Nanobody design against an LprI-like domain

A helical surface that mixes oily side chains with charged ones poses a double problem. A binder must cover the hydrophobic groups while offering a partner to each charge it takes out of water. Our target, the lysozyme inhibitor LprI-like N-terminal domain-containing protein from Rhodobacterales, presents such a site. All structures and binding effects described here are computed predictions, not measurements.

The target sequence is: MRFVPACLLFALVTRAALAEAPPTTCETQRDIPEMVDCSLFHLGKAERELGDALTVLRSRFPRTATQLDQAQAAWASYRDATCYYVAYPDDFGRGSESVLDELSCKKTETRRRAAELRKMFSD

The starting nanobody, of 116 residues, is: EVQLVESGGGLVQAGGSLGLSCSASGLTYDLYYMGWYRQAPGKQREFVARIYGNGNIIYADTVKGRFTISRDNAKNTVYLQMNSLKPEDTAVYYCSSYASFGRGYWGQGTLVTVSS

The two are predicted to dock like this:
Amino acid sequence: MRFVPACLLFALVTRAALAEAPPTTCETQRDIPEMVDCSLFHLGKAERELGDALTVLRSRFPRTATQLDQAQAAWASYRDATCYYVAYPDDFGRGSESVLDELSCKKTETRRRAAELRKMFSD
Amino acid sequence: EVQLVESGGGLVQAGGSLGLSCSASGLTYDLYYMGWYRQAPGKQREFVARIYGNGNIIYADTVKGRFTISRDNAKNTVYLQMNSLKPEDTAVYYCSSYASFGRGYWGQGTLVTVSS
């Protein structure tokens, strides 16, 4: 989901910071909001790993970068739809814990995709 | 760069109401959530409320039934309606968000003072 900026000039400019690195296991966090933040940090790491693999492939095989981008767009749509379904297979979900299921799914799928792509340039 | 700007803080009598808003600008990534934390003097920052991209909402137990979080996606704005305010609700209220690629954001905060 993307938010669009709304307004000008009177706003106090505030700096954002990257989240601090949380523990490897998110179940040890104090409550669900902190478990989500921990999960988002690890998903973010997986996203960066995938991005790094894509950068290598684009550099190594520049003539087919468009085909790679097409494959990634299809993959991203698959990941998002699959992980939404995993978290919400019916209208009820598991309440606030469904977000954790969705994020765990996205993390797993993103890591798996990065590993798949890395095989293409591992000797 | 993403910027979060809070507004709506001020002085209010116990039992009163106050509405906060937080506008996000500079968005180059999708946001997983927007929400609110607060910090009273000498205390740790504590969770207040959060609304996720899929519409799910979580409240801290201390504010359930008194506070309502909502959003306007067209304006990239999240709102916190605070009713039945108590002196213990006095704090600096911070907007928070989390984006793709592990990017967490905080606003500068807006002061809410609830006088007895």

Numbering runs sequentially along each chain and follows no antibody scheme. Mutations are always in the binder, and its three binding loops are CDR1, CDR2 and CDR3. Each variant is made from, and compared with, the current lead, initially the starting design.

We begin with L27E/G102L. L27 in CDR1 has no steady contact, and G102 in CDR3 only grazes the target around L40 to R48. Predicted binding is reduced. L102 packs against target F41, G44 and R48, but the binder shifts and its Y33 loses hold of target D37. The added bulk may cost more than it gains, though E27, still without a partner, could also contribute.

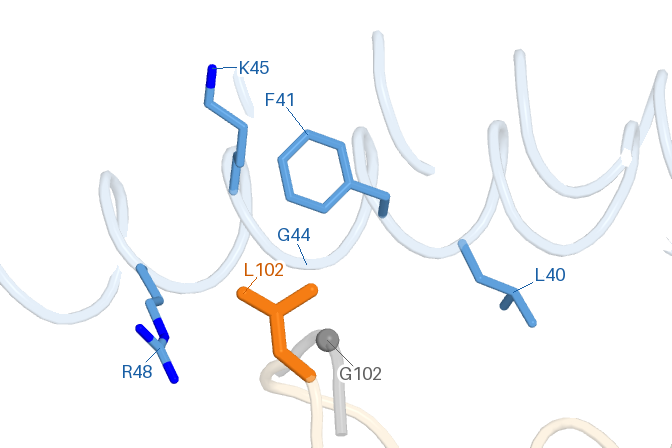
G102L near target F41, G44 and R48, with the old side chain gray, the new one orange and target residues blue. Throughout, dashed lines are the polar contacts of just the one model drawn; the text follows the consensus of the predictions, so the two can differ.

G26S/L31A alters CDR1 residues that have no stable contact with the target. Predicted binding is essentially unchanged, and the lead stays. The binder moves, yet neither new residue engages, which suggests tolerant positions.

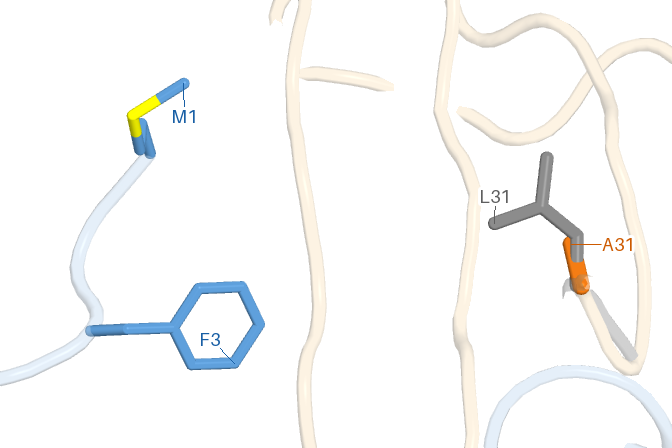
L31A with target M1 and F3.

In I58L/F101H, the original I58 of CDR2 rests on target S96. F101 of CDR3 lies against target E47 and hydrogen-bonds through its backbone to E47 and R48. This variant is predicted to weaken binding. In a shifted pose, L58 moves to target P33, and H101 retains only the backbone bond to E47. The smaller, more polar ring may cover this helix less well.

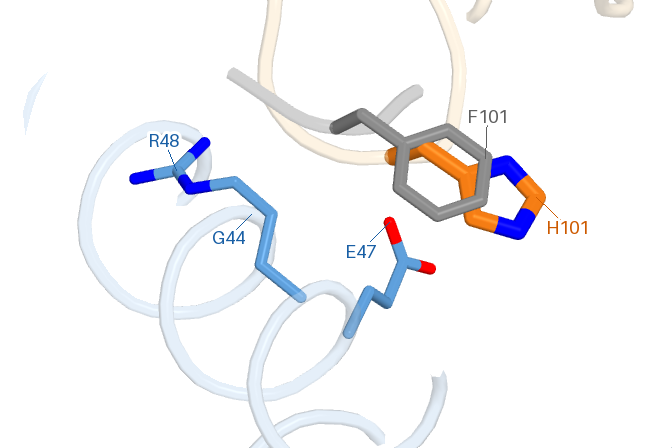
F101H beside target G44, E47 and R48.

L27V/Y33F combines a change at the noncontacting L27 with one at CDR1's Y33, which packs on target D37 and L40 and hydrogen-bonds to D37. Predicted affinity decreases sharply, and the model finds no reliable placement. Phenylalanine lacks the tyrosine hydroxyl, so it may cover the aspartate without satisfying it.

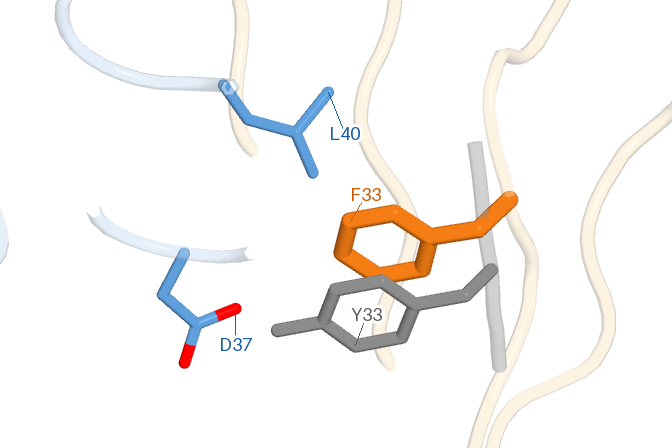
Y33F with target D37 and L40.

D30N/Y52V changes D30, a CDR1 residue with no steady partner, and Y52 of CDR2, which lies across target V36 and V99. By the model, the variant is far less likely to bind. No dependable complex emerges, perhaps because valine is too short to span that hydrophobic patch.

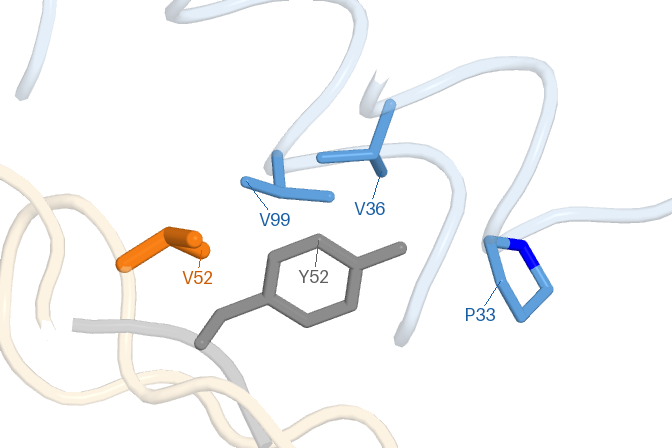
Y52V near target P33, V36 and V99.

R50Y/Y52K replaces the same tyrosine along with CDR2's R50, which forms a salt bridge with target D37, packs on P33 and hydrogen-bonds to its backbone. Predicted binding is greatly reduced, leaving no trustworthy geometry to inspect. Tyrosine cannot form the salt bridge, and lysine would bring a charge to the valines, so either could be responsible.

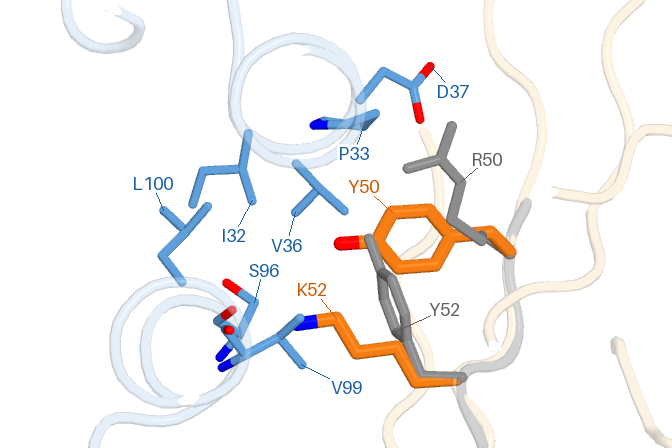
R50Y/Y52K laid onto the lead's pose, near target P33, V36, D37 and V99.

L31F/Y98F enlarges the noncontacting L31 and removes the hydroxyl from Y98, a CDR3 residue resting on target L40. Predicted affinity stays about level, so the lead is retained. Although the pose shifts, F98 still meets L40 and F31 finds no partner. The ring at 98 appears to matter more than its hydroxyl.

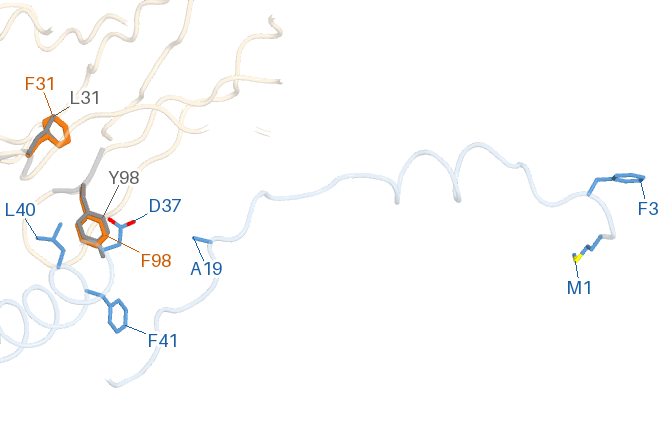
L31F/Y98F with target M1, F3, D37, L40 and F41.

Y52V/G53L shortens the residue covering target V36 and V99 and enlarges the adjacent glycine, which has no lasting contact. The pair is predicted to weaken binding severely, and the binder's position becomes uncertain. Leucine evidently cannot substitute for the missing ring, and it may also strain the loop.

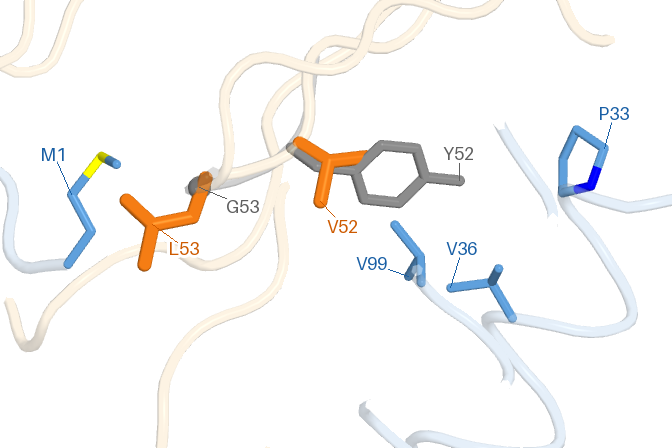
Y52V/G53L laid onto the lead's pose, near target P33, V36 and V99.

G26R/Y52V pairs that same change over the target valines with an arginine at the noncontacting G26. Predicted binding falls steeply, again without a credible complex. Y52V is never tested alone, but the same result with different companions makes it the likely cause.

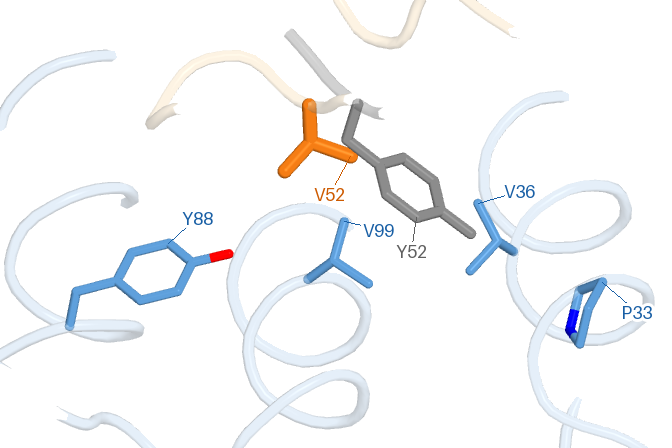
Y52V with target V36, Y88 and V99.

R50N/I58Y alters the arginine paired with target D37 and the isoleucine on target S96. The model rates this variant much less likely to bind and cannot place it with confidence. Asparagine is short and neutral, so the salt bridge is impossible, while tyrosine may crowd position 58.

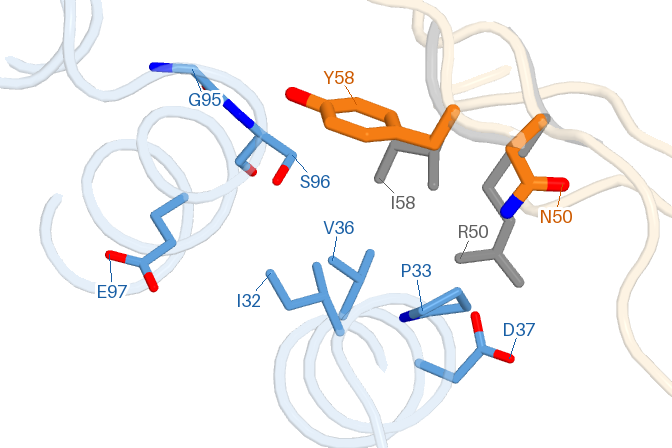
R50N/I58Y laid onto the lead's pose, near target I32, P33, D37 and S96.

In N54F/G102P, the original N54 of CDR2 hydrogen-bonds to target Y88, and G102 skims the helix bearing target G44. Predicted affinity decreases greatly, with no settled pose. Phenylalanine cannot make that side-chain bond, and proline may distort CDR3 by restricting its backbone.

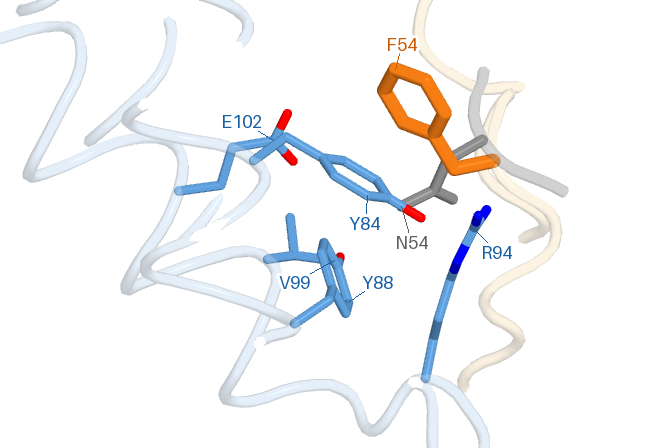
N54F near target Y84, Y88 and E102.

Y32W/N54F repeats the replacement beside target Y88 and changes CDR1's Y32, which packs on target L40, L43 and L103 and hydrogen-bonds to E47. Predicted binding is strongly reduced, and no convincing complex forms. Tryptophan is larger and lacks the hydroxyl, but the accompanying N54F prevents us from assigning blame.

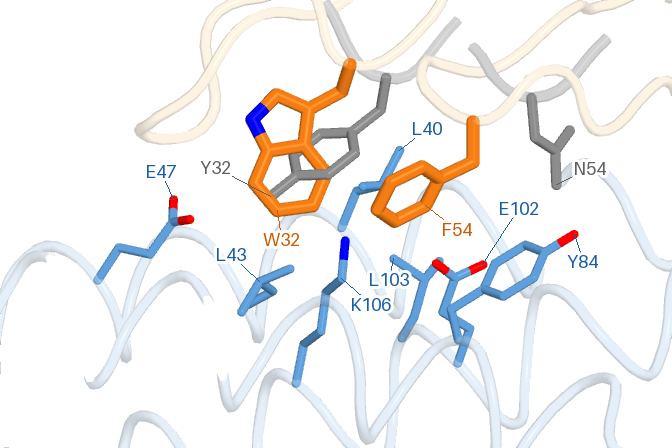
Y32W/N54F with target L40, L43, E47, Y84 and E102.

I58L/Y98F brings together conservative mutations at the residues touching target S96 and L40, respectively. Predicted affinity increases, and this variant becomes the current lead. The binder shifts, with L58 against target I32 and P33 and F98 against D37 and L40. Binder N54 now hydrogen-bonds to target E102. Neither mutation brought a gain with its earlier companion, so the benefit may come from a joint adjustment of fit.

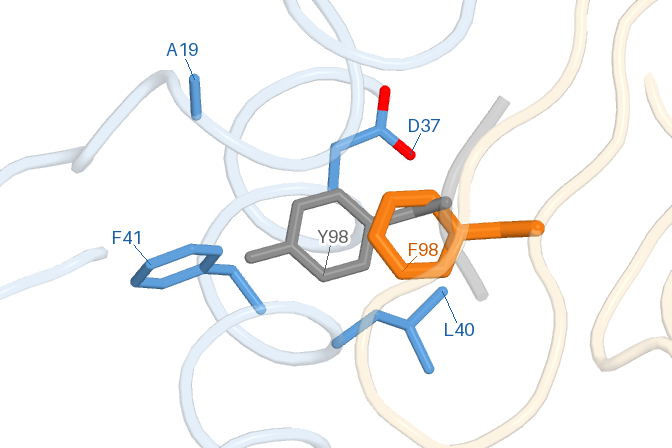
Y98F beside target D37, L40 and F41.

Y52T/F98N puts small polar residues in place of the rings over target V36 and V99 and over D37 and L40. This is predicted to weaken binding drastically, and the model offers no reliable arrangement. Both patches probably lose hydrophobic cover.

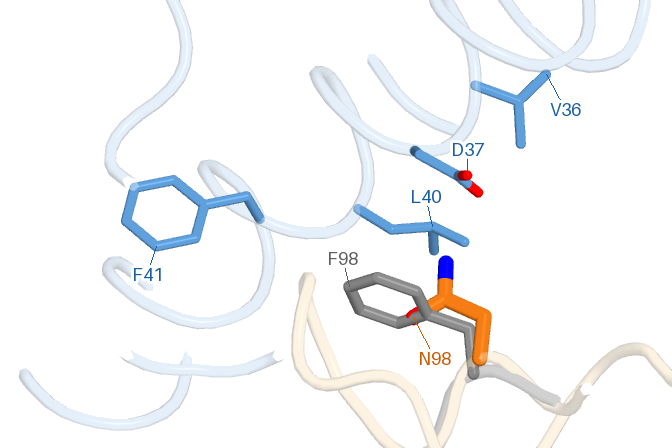
F98N, with the variant laid onto the lead's pose, near target D37, L40 and F41.

L58F/F98L exchanges the side chains that meet target I32 and P33 and target D37 and L40. By the model, binding is far less likely, and the pose is unresolved. Overall composition is the same, which suggests that shape matters at one or both positions.

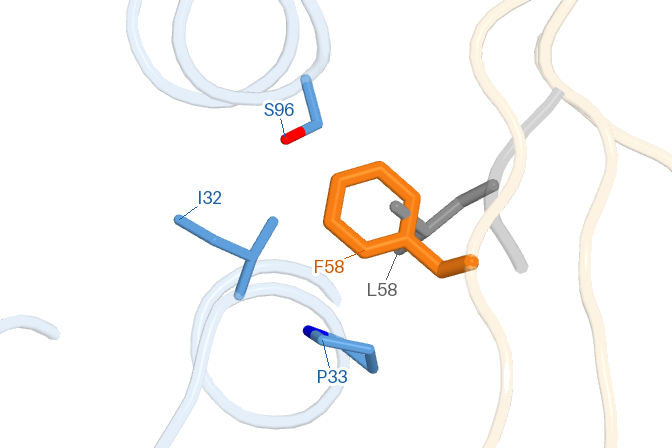
L58F with target I32, P33 and S96.

L58I/F101S restores isoleucine beside target I32 and P33 and removes the ring that now lies on target E47 and R48. Predicted binding is much reduced. I58 touches target P33 and S96, while S101 only brushes G44 and R48 and loses the backbone bonds. The binder shifts and gains some contacts, but its Y32 and N54 lose their hydrogen bonds to target E47 and E102. As with histidine earlier, losing the phenyl ring plausibly loosens this edge.

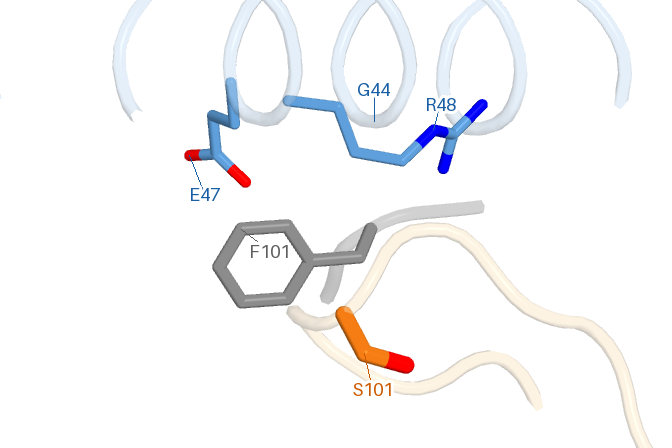
F101S near target G44, E47 and R48.

N54M/F98V changes the asparagine bonded to target E102 and the ring on target D37 and L40. Predicted affinity decreases markedly. In the altered pose, M54 trades the hydrogen bond for packing on target Y84, V98 reaches only L40, and binder Y33 stops packing on D37. Lost polar pairing and a smaller side chain at 98 may both contribute.

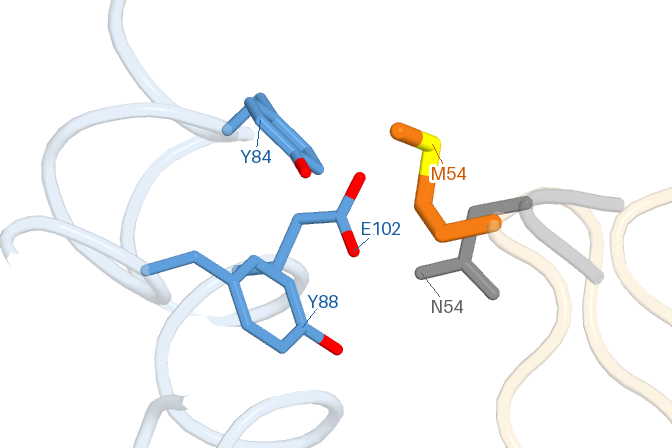
N54M with target Y84, Y88 and E102.

N56V/G104K changes N56 of CDR2, which hydrogen-bonds to target Y88, and G104 of CDR3, which has no steady contact. The pair is predicted to strengthen binding and becomes the current lead. V56 packs against target Y88 and V99, and K104 forms a salt bridge with D37. Binder L58 also gains target S96, and binder F98 gains F41. Wider hydrophobic cover and another partner for the aspartate are both plausible reasons, and we cannot separate them.

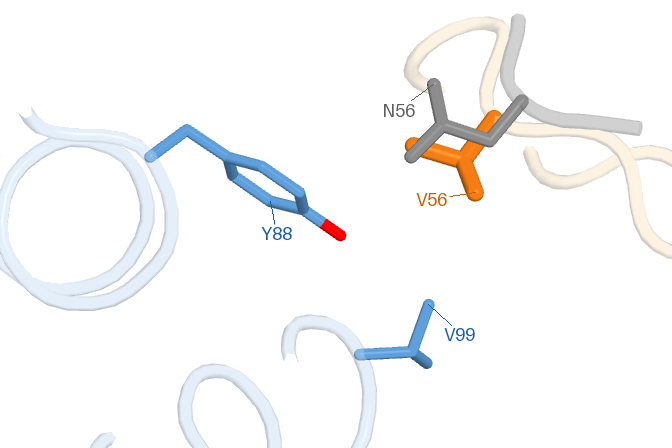
N56V beside target Y88 and V99.

The best design overall therefore carries N56V/I58L/Y98F/G104K. Its predicted binding is greatly improved over the start, although the modelled interface is only moderately confident.

Its sequence is: EVQLVESGGGLVQAGGSLGLSCSASGLTYDLYYMGWYRQAPGKQREFVARIYGNGVILYADTVKGRFTISRDNAKNTVYLQMNSLKPEDTAVYYCSSFASFGRKYWGQGTLVTVSS

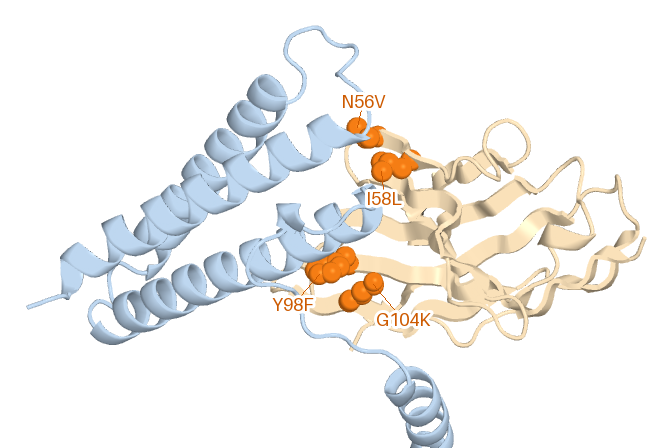
The whole final complex, with the target pale blue, the binder pale orange and side chains that differ from the start as orange spheres.

What does this target want from a binder? Since mutations came in pairs, each preference is an inference. The predictions favor surrounding target D37 with a tyrosine hydroxyl at binder 33, arginine at 50 and lysine at 104. They favor aromatic cover from binder Y52 over target V36 and V99, binder F98 over L40 and F41, and binder F101 along E47 and R48, with binder Y32 both covering L40 and L43 and bonding to E47. Binder 54 suits a small polar residue that can reach target E102, while 56 and 58 suit valine and leucine.

The predictions discourage shrinking those rings, neutralizing R50, removing the hydroxyl of Y33, making 54 hydrophobic, placing an aromatic residue at 58, or putting leucine or proline at 102. Changes at binder 26 and 31 appear to offer little.